The target is a nuclear transport factor 2 family protein from Actinomycetes.

Target sequence: MAFTLERLHDEDAITRLIFAYCTGIDSGNFDDTARLFTQGTWFLNPETPCSGFEAVSTFLHENVILYGDVPATRHTVSNIRIDISDDRSRAQVRSYVIVFQSVPGAAPHIMFQGAYDDTFARTNGQWHFHERRIETDGTADMSLHLKSVQAVGS

Starting binder sequence: SERERRDRAMIKALRKMVRDALKNGDNPREAQKIALAAYRAVKRGGDEEAAREILKLLSVFQI

Co-folded model of the target and the binder:
């Protein structure tokens, strides 16, 4: 399917949603990230849907460790592949994610390596997250990022 | 009871495996796979408390 101005607009809108997820978390503005899922579901694992603003907001506020006002992370997303349906109502998106963390007094390190497997929907002319699933390829000491990880370790 | 002892031993082993994956990078995909299979087996058996404990272990692989 050749690119059109409509497809270019769709891809830009979807990409901005992907980046908003990252900037919301990294800036400590968890409700900005949670708002992206008002009509969507963030899967904490294959068996645990976290659907809607309140569920995502609660999870982030309860579990993400803050250093001052920020988690000291940088979510970086690359290799974004967007497949938009012919009627422009749905999109399937695959991307790589690498998360760096630099807690106060430490050099940056790669905390997480994996991929996002996302679907998006367009409702009343606006794109929004439908589902986000995460594939884990590698990890390094995630206990500095999530309180739930610390609970496993104790 | 023997079931309670077995379930506690299994959850303890799963917790250690998940901790090693998250802390040291030791086979995080395999840890998730084993924990998910254990969750599904315990869920089918109707042990809601054990299922809840394993589900917590599964929920730590998120970013």
């Amino acid at each position: 399917m050749a690119f059109t101005l409509e497809r270019l607009h769709d891809e830009d809108a979807i990409t901005r949603l992907i980046f908003a997820y990252c900037t919301g978390i990294d800036s400590g503005n968890f409700d900005d990230t949670a708002r992206l899922f008002t009509q969507g579901t963030w899967f904490l694992n294959p068996e645990t849907p976290c659907s809607g603003f309140e569920a995502v907001s609660t999870f982030l506020h309860e579990n993400v460790i803050l250093y001052g006002d920020v988690p000291a992370t940088r979510h970086t997303v690359s290799n974004i592949r967007i497949d938009i349906s012919d009627d422009r109502s749905r999109a399937q998106v695959r991307s790589y994610v690498i998360v760096f963390q630099s807690v106060p007094g430490a050099a940056p390190h790669i905390m997480f390596q994996g991929a996002y497997d996302d679907t998006f929907a367009r409702t009343n002319g606006q794109w929004h997250f439908h589902e986000r699933r995460i594939e884990t390829d590698g990890t390094a000491d995630m206990s500095l990022h999530l309180k739930s990880v610390q609970a496993v370790g104790s | 009871s023997e079931r309670e002892r077995r379930d506690r031993a299994m959850i303890k082993a799963l917790r250690k495996m998940v901790r090693d994956a998250l802390k040291n990078g030791d086979n995080p995909r395999e840890a998730q796979k084993i924990a998910l299979a254990a969750y599904r087996a315990v869920k089918r058996g109707g042990d809601e408390e054990a299922a809840r404990e394993i589900l917590k272990l599964l929920s730590v692989f998120q970013i």

Every structure and binding outcome here is a computed prediction, and none has been measured.

## Trial 1: positions 22, 28, 40 and 55

The binder's Leu22 rests on the target's Met142 and Val149, its Pro28 on Thr136 and Gly138; its Arg40 forms a salt bridge with Glu47, which its Leu55 only grazes. With Leu22 to Arg, Pro28 to Tyr, Arg40 to Lys and Leu55 to Val, is the variant predicted to bind less well than the baseline, here the starting design?

Yes, it is predicted to bind less well, with no reliable pose. Charged arginine may suit a hydrophobic patch poorly, but no substitution can be singled out.

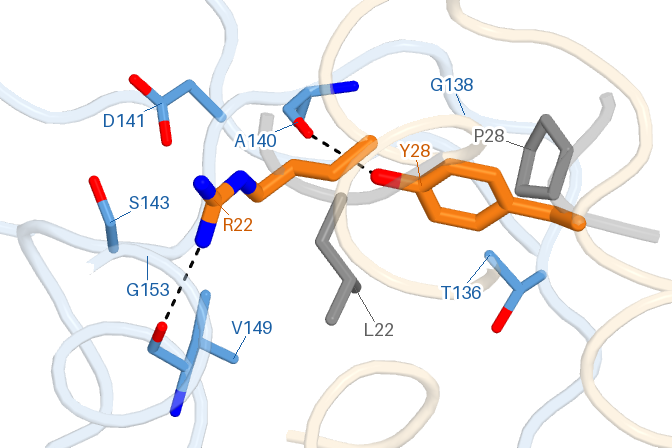
Leu22 to Arg and Pro28 to Tyr near the target's Thr136, Asp141 and Val149, with old side chains gray, new ones orange and target residues blue. Here and below, any dashes link polar atoms that lie close in one sampled model; the discussion ignores those that don't recur across predictions.

## Trial 2: positions 28, 29 and 60

Pro28 lies against the target's Thr136 and Gly138, Arg29 pairs with its Asp137, and Val60 contacts its Ser148 and Val149. Is complex formation favoured by Pro28 to Ala, Arg29 to Lys and Val60 to Thr?

It is predicted to be disfavoured. The binder is not placed with confidence, so the cause stays unclear.

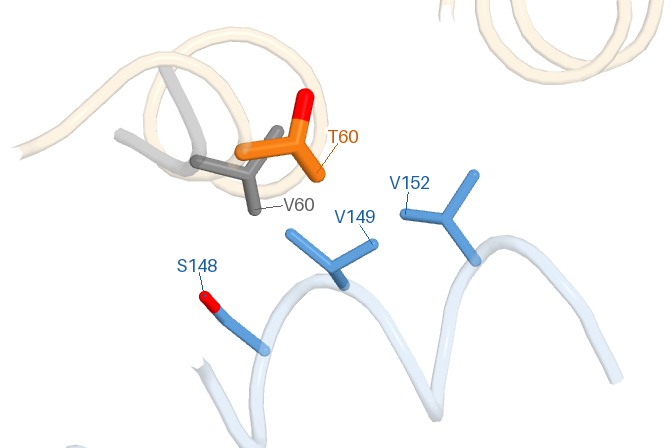
Val60 to Thr beside the target's Ser148, Val149 and Val152.

## Trial 3: position 22

Leu22, in the first helix, touches the target's Met142 and Val149 and makes backbone hydrogen bonds with its Asp141 and Met142. Is Leu22 to Met a favourable change?

Yes, it is predicted to be favourable, and the variant becomes the baseline. Methionine keeps the hydrophobic contacts and the bond to Met142, and it and Pro28 now reach the target's Thr139, though Gln32 loses its bond to the target's Thr136. A flexible side chain may fit these surroundings more easily.

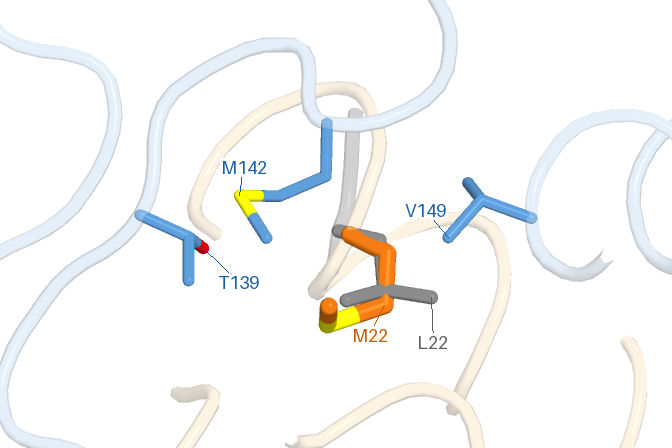
Leu22 to Met among the target's Thr139, Met142 and Val149.

## Trial 4: position 28

Pro28, in the second helix, now sits against the target's Thr136, Gly138 and Thr139. Is Pro28 to Val expected to harm binding?

Yes, harm is predicted, and no dependable pose emerges. Proline's rigidity may help position the helix in this particular sequence.

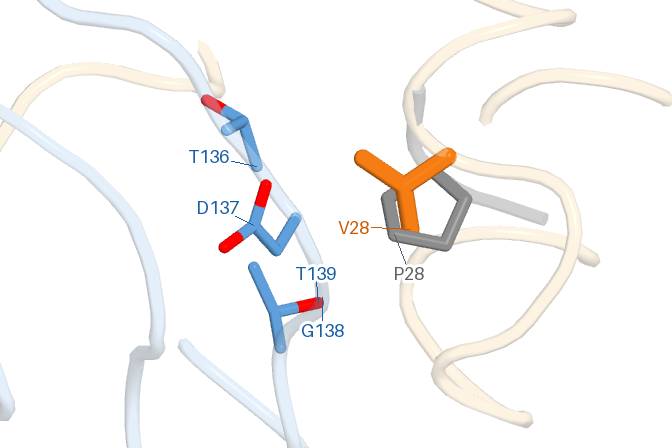
Pro28 to Val beside the target's Thr136 to Thr139 stretch.

## Trial 5: positions 58 and 63

Leu58 leans on the target's Asn45. The terminal Ile63 nestles among the target's Val99, Phe112, Tyr116 and Ile134, its backbone hydrogen-bonding to Tyr21, His75 and Tyr116. Would one anticipate a drop in predicted binding with Leu58 to Tyr and Ile63 to Ser?

Yes, predicted binding falls sharply, with no trustworthy pose. Small, polar serine probably leaves a hydrophobic pocket unfilled, although the tyrosine may contribute.

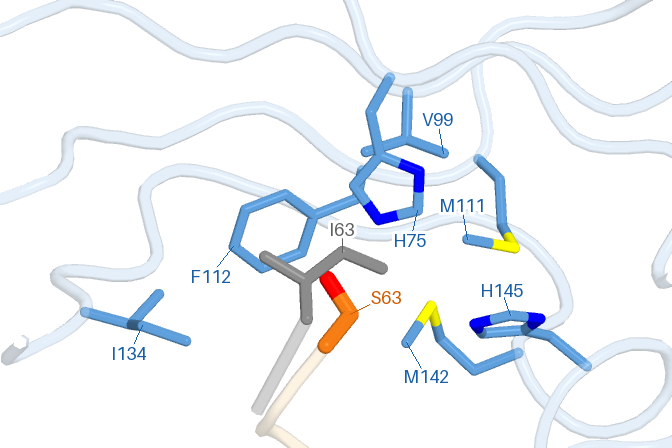
Ile63 to Ser among the target's His75, Val99, Phe112 and Ile134.

## Trial 6: position 55

Leu55, in the third helix, only brushes the target's Asn45, Glu47 and Thr48. Is complex formation favoured by Leu55 to Phe?

It is predicted to be disfavoured, and the pose becomes uncertain. Such light contacts explain little; the ring may crowd the target's loop or the binder's own helices.

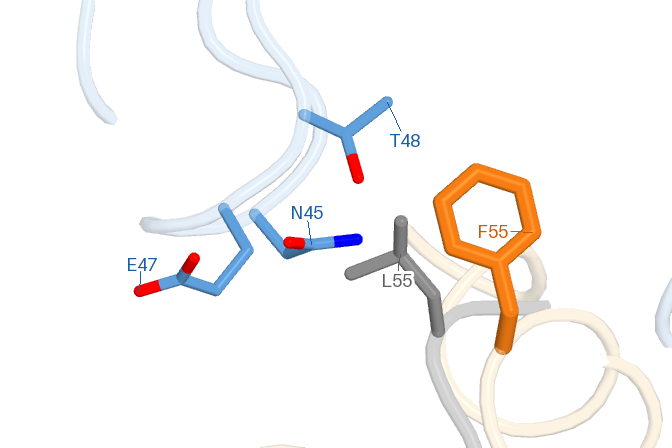
Leu55 to Phe near the target's Asn45, Glu47 and Thr48.

## Trial 7: position 22

Met22 contacts the target's Thr139, Met142 and Val149. Is Met22 to Tyr a favourable change?

It is predicted to be about neutral, so the baseline stands. Tyrosine keeps the backbone bond to the target's Met142, trades packing on Thr139 and Met142 for Val152, and both touches Val149 and hydrogen-bonds to its backbone. Gains and losses seem to cancel.

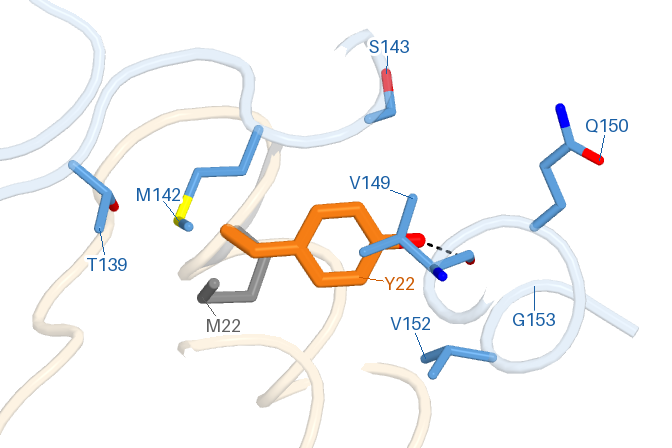
Met22 to Tyr near the target's Met142, Val149 and Val152.

## Trial 8: position 62

Gln62, in the binder's tail, lies against the target's Trp42, Leu44, Phe59 and Leu146. Is Gln62 to Thr likely to be harmful?

No, a benefit is predicted, and threonine is carried forward. It hydrogen-bonds to the target's Trp42 while still touching Leu44 and Phe59. A hydroxyl paired with a methyl group plausibly suits a hydrophobic site that offers a polar partner.

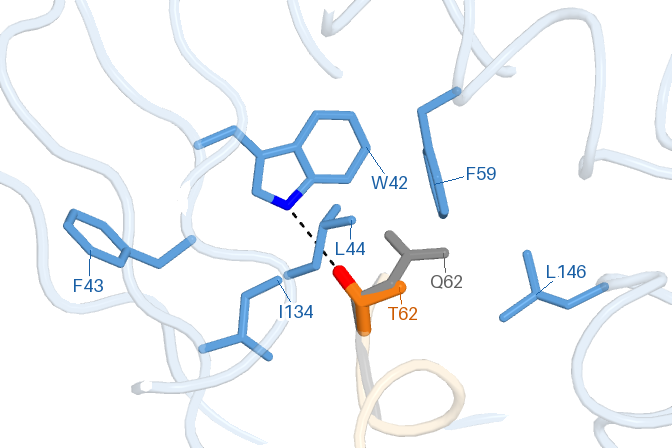
Gln62 to Thr beside the target's Trp42, Leu44 and Phe59.

## Trial 9: positions 22, 28 and 53

Met22 and Pro28 both touch the target's Thr139, among other residues, while Glu53 has no lasting contact. With Met22 to Leu, Pro28 to Val and Glu53 to Lys, is the variant expected to bind less well than the baseline?

Yes, it is predicted to bind less well. Leucine only skims the target, valine meets its Thr136 and Gly138, and lysine stays clear. The binder's Ala21 loses its backbone bond to the target's Thr139, suggesting that the first helix has loosened.

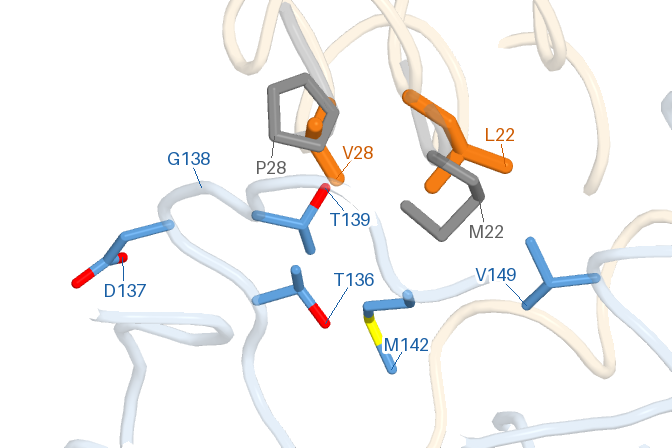
Met22 to Leu and Pro28 to Val near the target's Thr136, Thr139 and Val149.

## Trial 10: positions 24 and 28

Asn24 makes no steady contact, and Pro28 meets the target's Thr136, Gly138 and Thr139. Is complex formation favoured by Asn24 to Arg with Pro28 to Val?

It is predicted to be disfavoured. Arginine finds no partner and valine keeps only the target's Gly138. The backbone bonds from Ala21 and Met22 to the target's Thr139 and Met142 disappear, which may account for the decline.

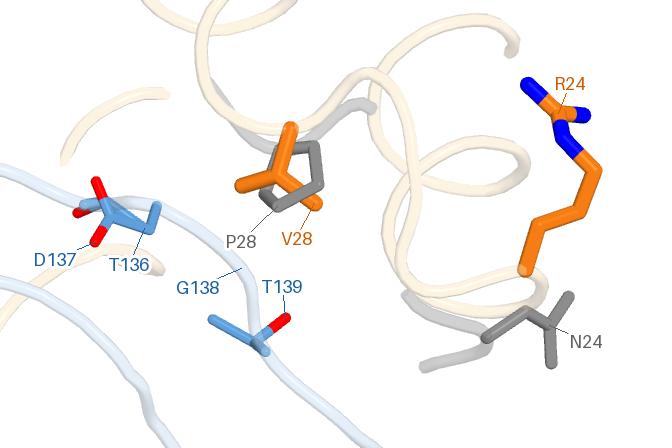
Pro28 to Val and Asn24 to Arg, with the target's Thr136 to Thr139 stretch.

## Trial 11: positions 40, 57 and 61

Arg40 pairs with the target's Glu47, Leu57 touches its Val152, and Phe61 grazes its Leu44 and Thr136. Are Arg40 to Asn, Leu57 to Ser and Phe61 to His favourable together?

No, they are predicted to be strongly unfavourable, leaving no reliable pose. Making two hydrophobic residues polar could weaken both interface and fold, but the effects cannot be separated.

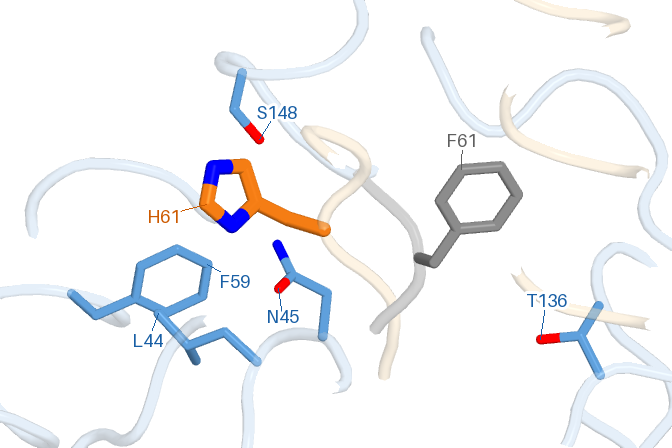
Phe61 to His near the target's Leu44, Phe59 and Thr136.

## Trial 12: positions 59 and 60

Ser59 by now only brushes the target's Asn45, Thr48 and Ser148, while Val60 rests on its Ser148 and Val149. Are Ser59 to Asn and Val60 to Gly likely to be harmful?

No, they are predicted to help, and both enter the baseline. Asparagine hydrogen-bonds to the target's Asn45 and touches Leu44, while glycine makes little contact. Met22 and Lys23 gain backbone bonds to the target's Asp141. The amide's reach, the room left by glycine, or both may be responsible.

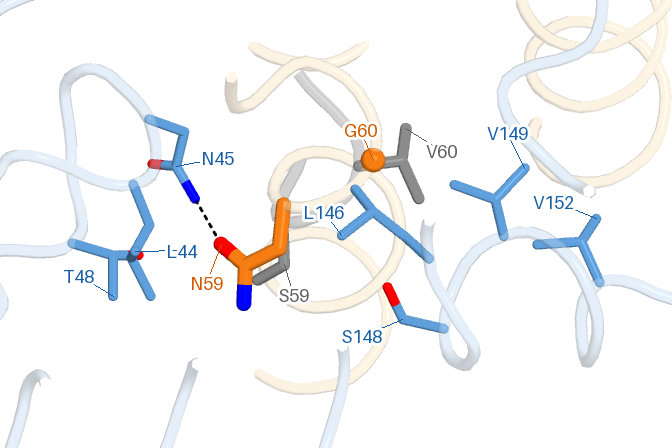
Val60 to Gly and Ser59 to Asn near the target's Leu44, Asn45 and Val149.

## Trial 13: positions 32, 39 and 58

Gln32 skims the target's Thr136, Tyr39 lies on its Glu47, and Leu58 on its Asn45. Would one anticipate a drop in predicted binding with Gln32 to Met, Tyr39 to Lys and Leu58 to Ala?

Yes, predicted binding is far weaker, and the binder's placement is uncertain. Losing a ring and a leucine may remove support for the target's Asn45 to Glu47 stretch, though no substitution is isolated.

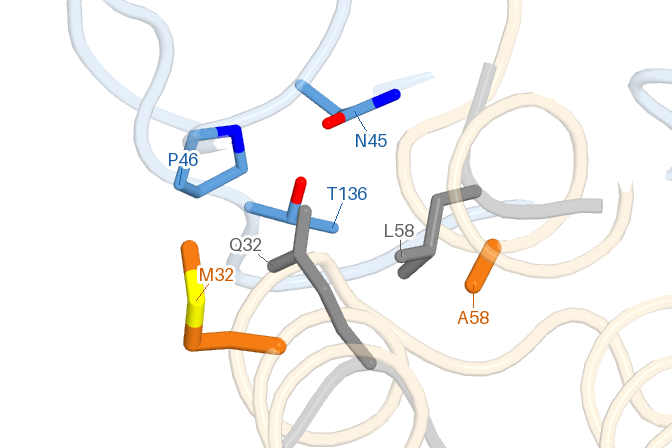
Leu58 to Ala and Gln32 to Met, laid onto the baseline's pose near the target's Asn45, Pro46 and Thr136.

## Trial 14: positions 23, 36 and 60

Lys23 bonds through its backbone to the target's Asp141, Leu36 covers its Pro46 and Glu47, and Gly60 makes scant contact. Is complex formation favoured by Lys23 to Arg, Leu36 to Arg and Gly60 to Leu?

It is predicted to be strongly disfavoured. Arg23 keeps the bond and reaches the target's Ser143, Arg36 retains only Pro46, and Leu60 meets Ser148 and Val149. The binder's Arg40 loses its salt bridge, perhaps through repulsion from Arg36, but the contacts hardly explain so large a drop.

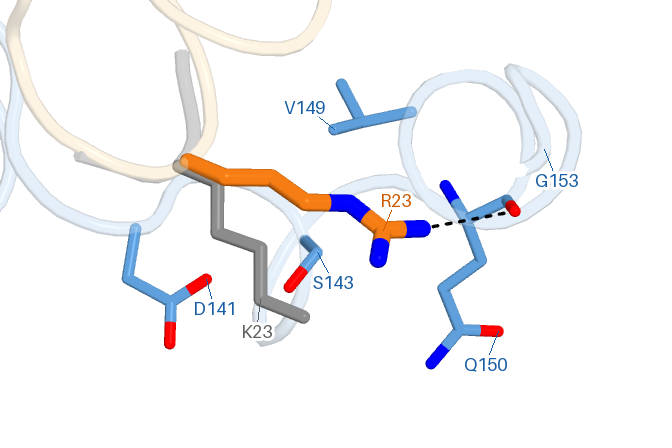
Lys23 to Arg near the target's Asp141 and Ser143.

## Trial 15: positions 17, 29 and 53

Arg29 touches the target's Thr136 and forms a salt bridge with its Asp137, whereas Met17 and Glu53 make no lasting contact. Are Met17 to Ile, Arg29 to Lys and Glu53 to Lys favourable?

Yes, the set is predicted to be favourable and becomes the baseline. Lys29 preserves the salt bridge, and the other two remain off the interface. Leu57 and Phe61 pick up the target's Val152 and Thr139, so the gain may be indirect.

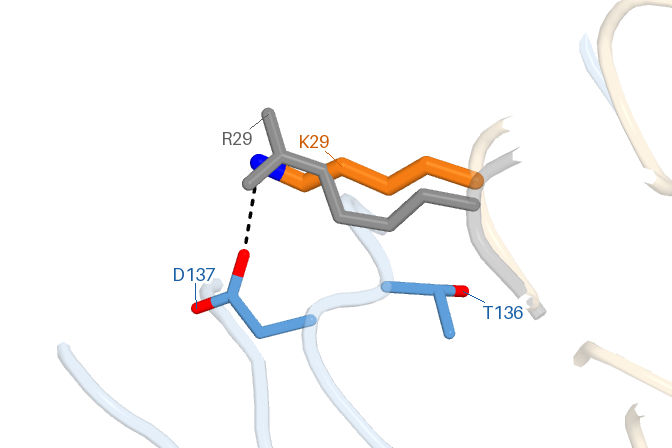
Arg29 to Lys beside the target's Thr136 and Asp137.

## Trial 16: positions 28, 36, 40 and 63

Pro28 meets the target's Thr136 and Gly138, Leu36 its Pro46, and Arg40 its Glu47, while Ile63 fills the pocket around its Phe112. Are Pro28 to Asp, Leu36 to Arg, Arg40 to Ala and Ile63 to Ala likely to be harmful?

Yes, severe harm is predicted, with no credible pose. Shrinking Ile63 is again a suspect, as is placing a negative charge near the target's Asp137.

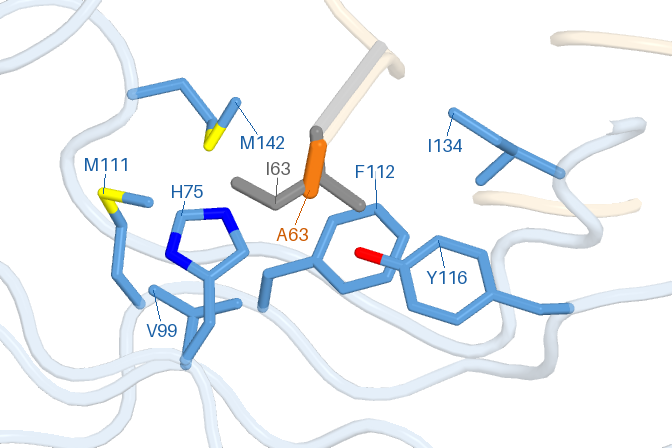
Ile63 to Ala among the target's Val99, Phe112, Tyr116 and Ile134.

## Trial 17: positions 13, 22, 28 and 40

Ala13 has no steady contact, Met22 rests on the target's Val149, Pro28 on its Thr136 and Gly138, and Arg40 pairs with its Glu47. With Ala13 to Glu, Met22 to Leu, Pro28 to Val and Arg40 to Lys, is the variant expected to bind less well than the baseline?

No, it is predicted to bind better, and all four are kept. Leucine holds the backbone bonds to the target's Asp141 and Met142 and packs against Met142 and Val149; valine spans Thr136 to Gly138. Glu13 stays clear and Lys40 gives up the salt bridge, while Gln32 and Phe61 gain hydrogen bonds involving backbone atoms with the target's Thr136. Leu22 and Val28 fared worse together in trial 9, so their value seems to depend on the surrounding sequence.

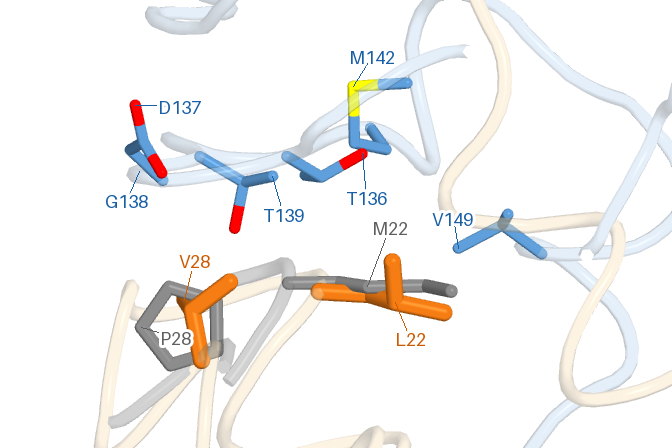
Met22 to Leu and Pro28 to Val near the target's Thr136, Asp137, Met142 and Val149.

## Trial 18: positions 15, 40 and 55

Arg15 grazes the target's Val152 and Lys40 its Glu47; Leu55 lies on that glutamate and bonds through its backbone to the target's Asn45. Is complex formation favoured by Arg15 to Gln, Lys40 to Tyr and Leu55 to Tyr?

It is predicted to be heavily disfavoured, with no dependable pose. As with phenylalanine earlier, a ring at position 55 may fit poorly, though the other substitutions could share the blame.

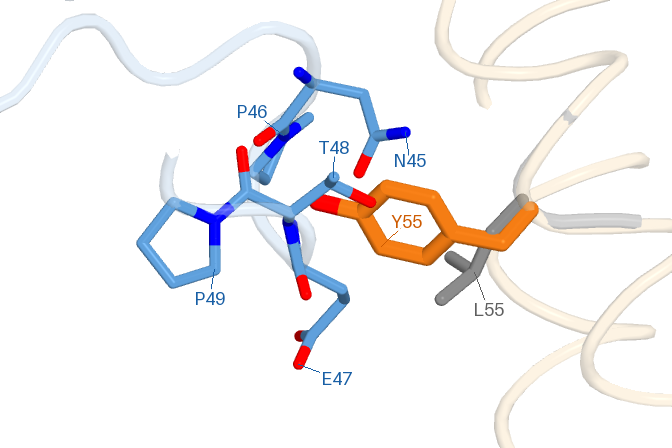
Leu55 to Tyr, laid onto the baseline's pose near the target's Asn45, Glu47 and Thr48.

## Trial 19: position 21

The binder's Ala21 hydrogen-bonds through its backbone to the target's Thr139. Is Ala21 to Ile a favourable change?

No, it is predicted to be very unfavourable. That bond survives, but Val28 loses the target's Asp137 and Gln32 its bond to Thr136. The bulkier side chain probably disturbs packing inside the binder, shifting the second helix.

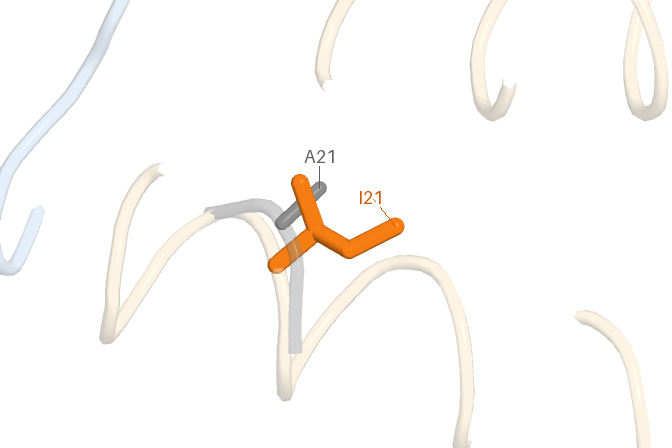
Ala21 to Ile, with no target residue close enough to be drawn.

## What this target wants

The best design is that of trial 17, predicted to bind far better than the start and modelled with a confident interface.

Final sequence: SERERRDRAMIKELRKIVRDALKNGDNVKEAQKIALAAYKAVKRGGDEEAARKILKLLNGFTI

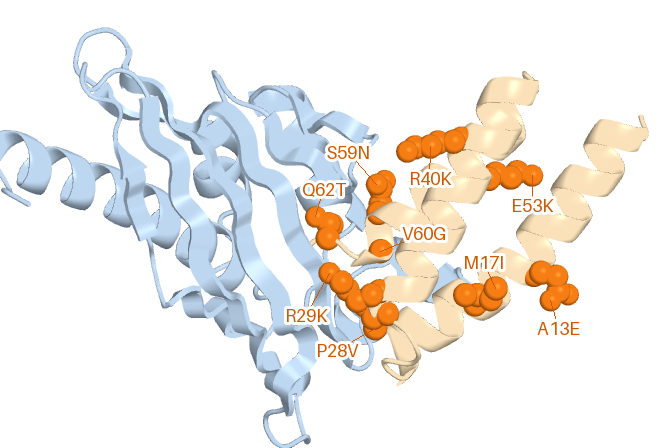
The final complex, with the target pale blue, the binder pale orange and side chains that differ from the start as orange spheres.

The predictions favour a tail with hydrophobic Ile63 among the target's Val99, Phe112, Tyr116 and Ile134, and Thr62 bonded to its Trp42. Along the target's Leu44 to Glu47 stretch, they favour Asn59, paired with Gly60, and keeping Leu36, Tyr39, Leu55 and Leu58, though most of these were changed only in groups.

Binder positions 21 to 23 supply backbone bonds to the target's Thr139, Asp141 and Met142. The predictions favour a small residue at 21 and a sizeable hydrophobic one at 22. Near the target's Thr136 and Asp137, they favour Gln32, a positive charge at 29, and proline or valine at 28 according to context. The salt bridge from position 40 appears dispensable.

The clearest things to avoid are bulk at 21 and an aromatic ring at 55. Small residues at 63 and arginine at 36 also accompany large predicted losses, although neither was tried alone.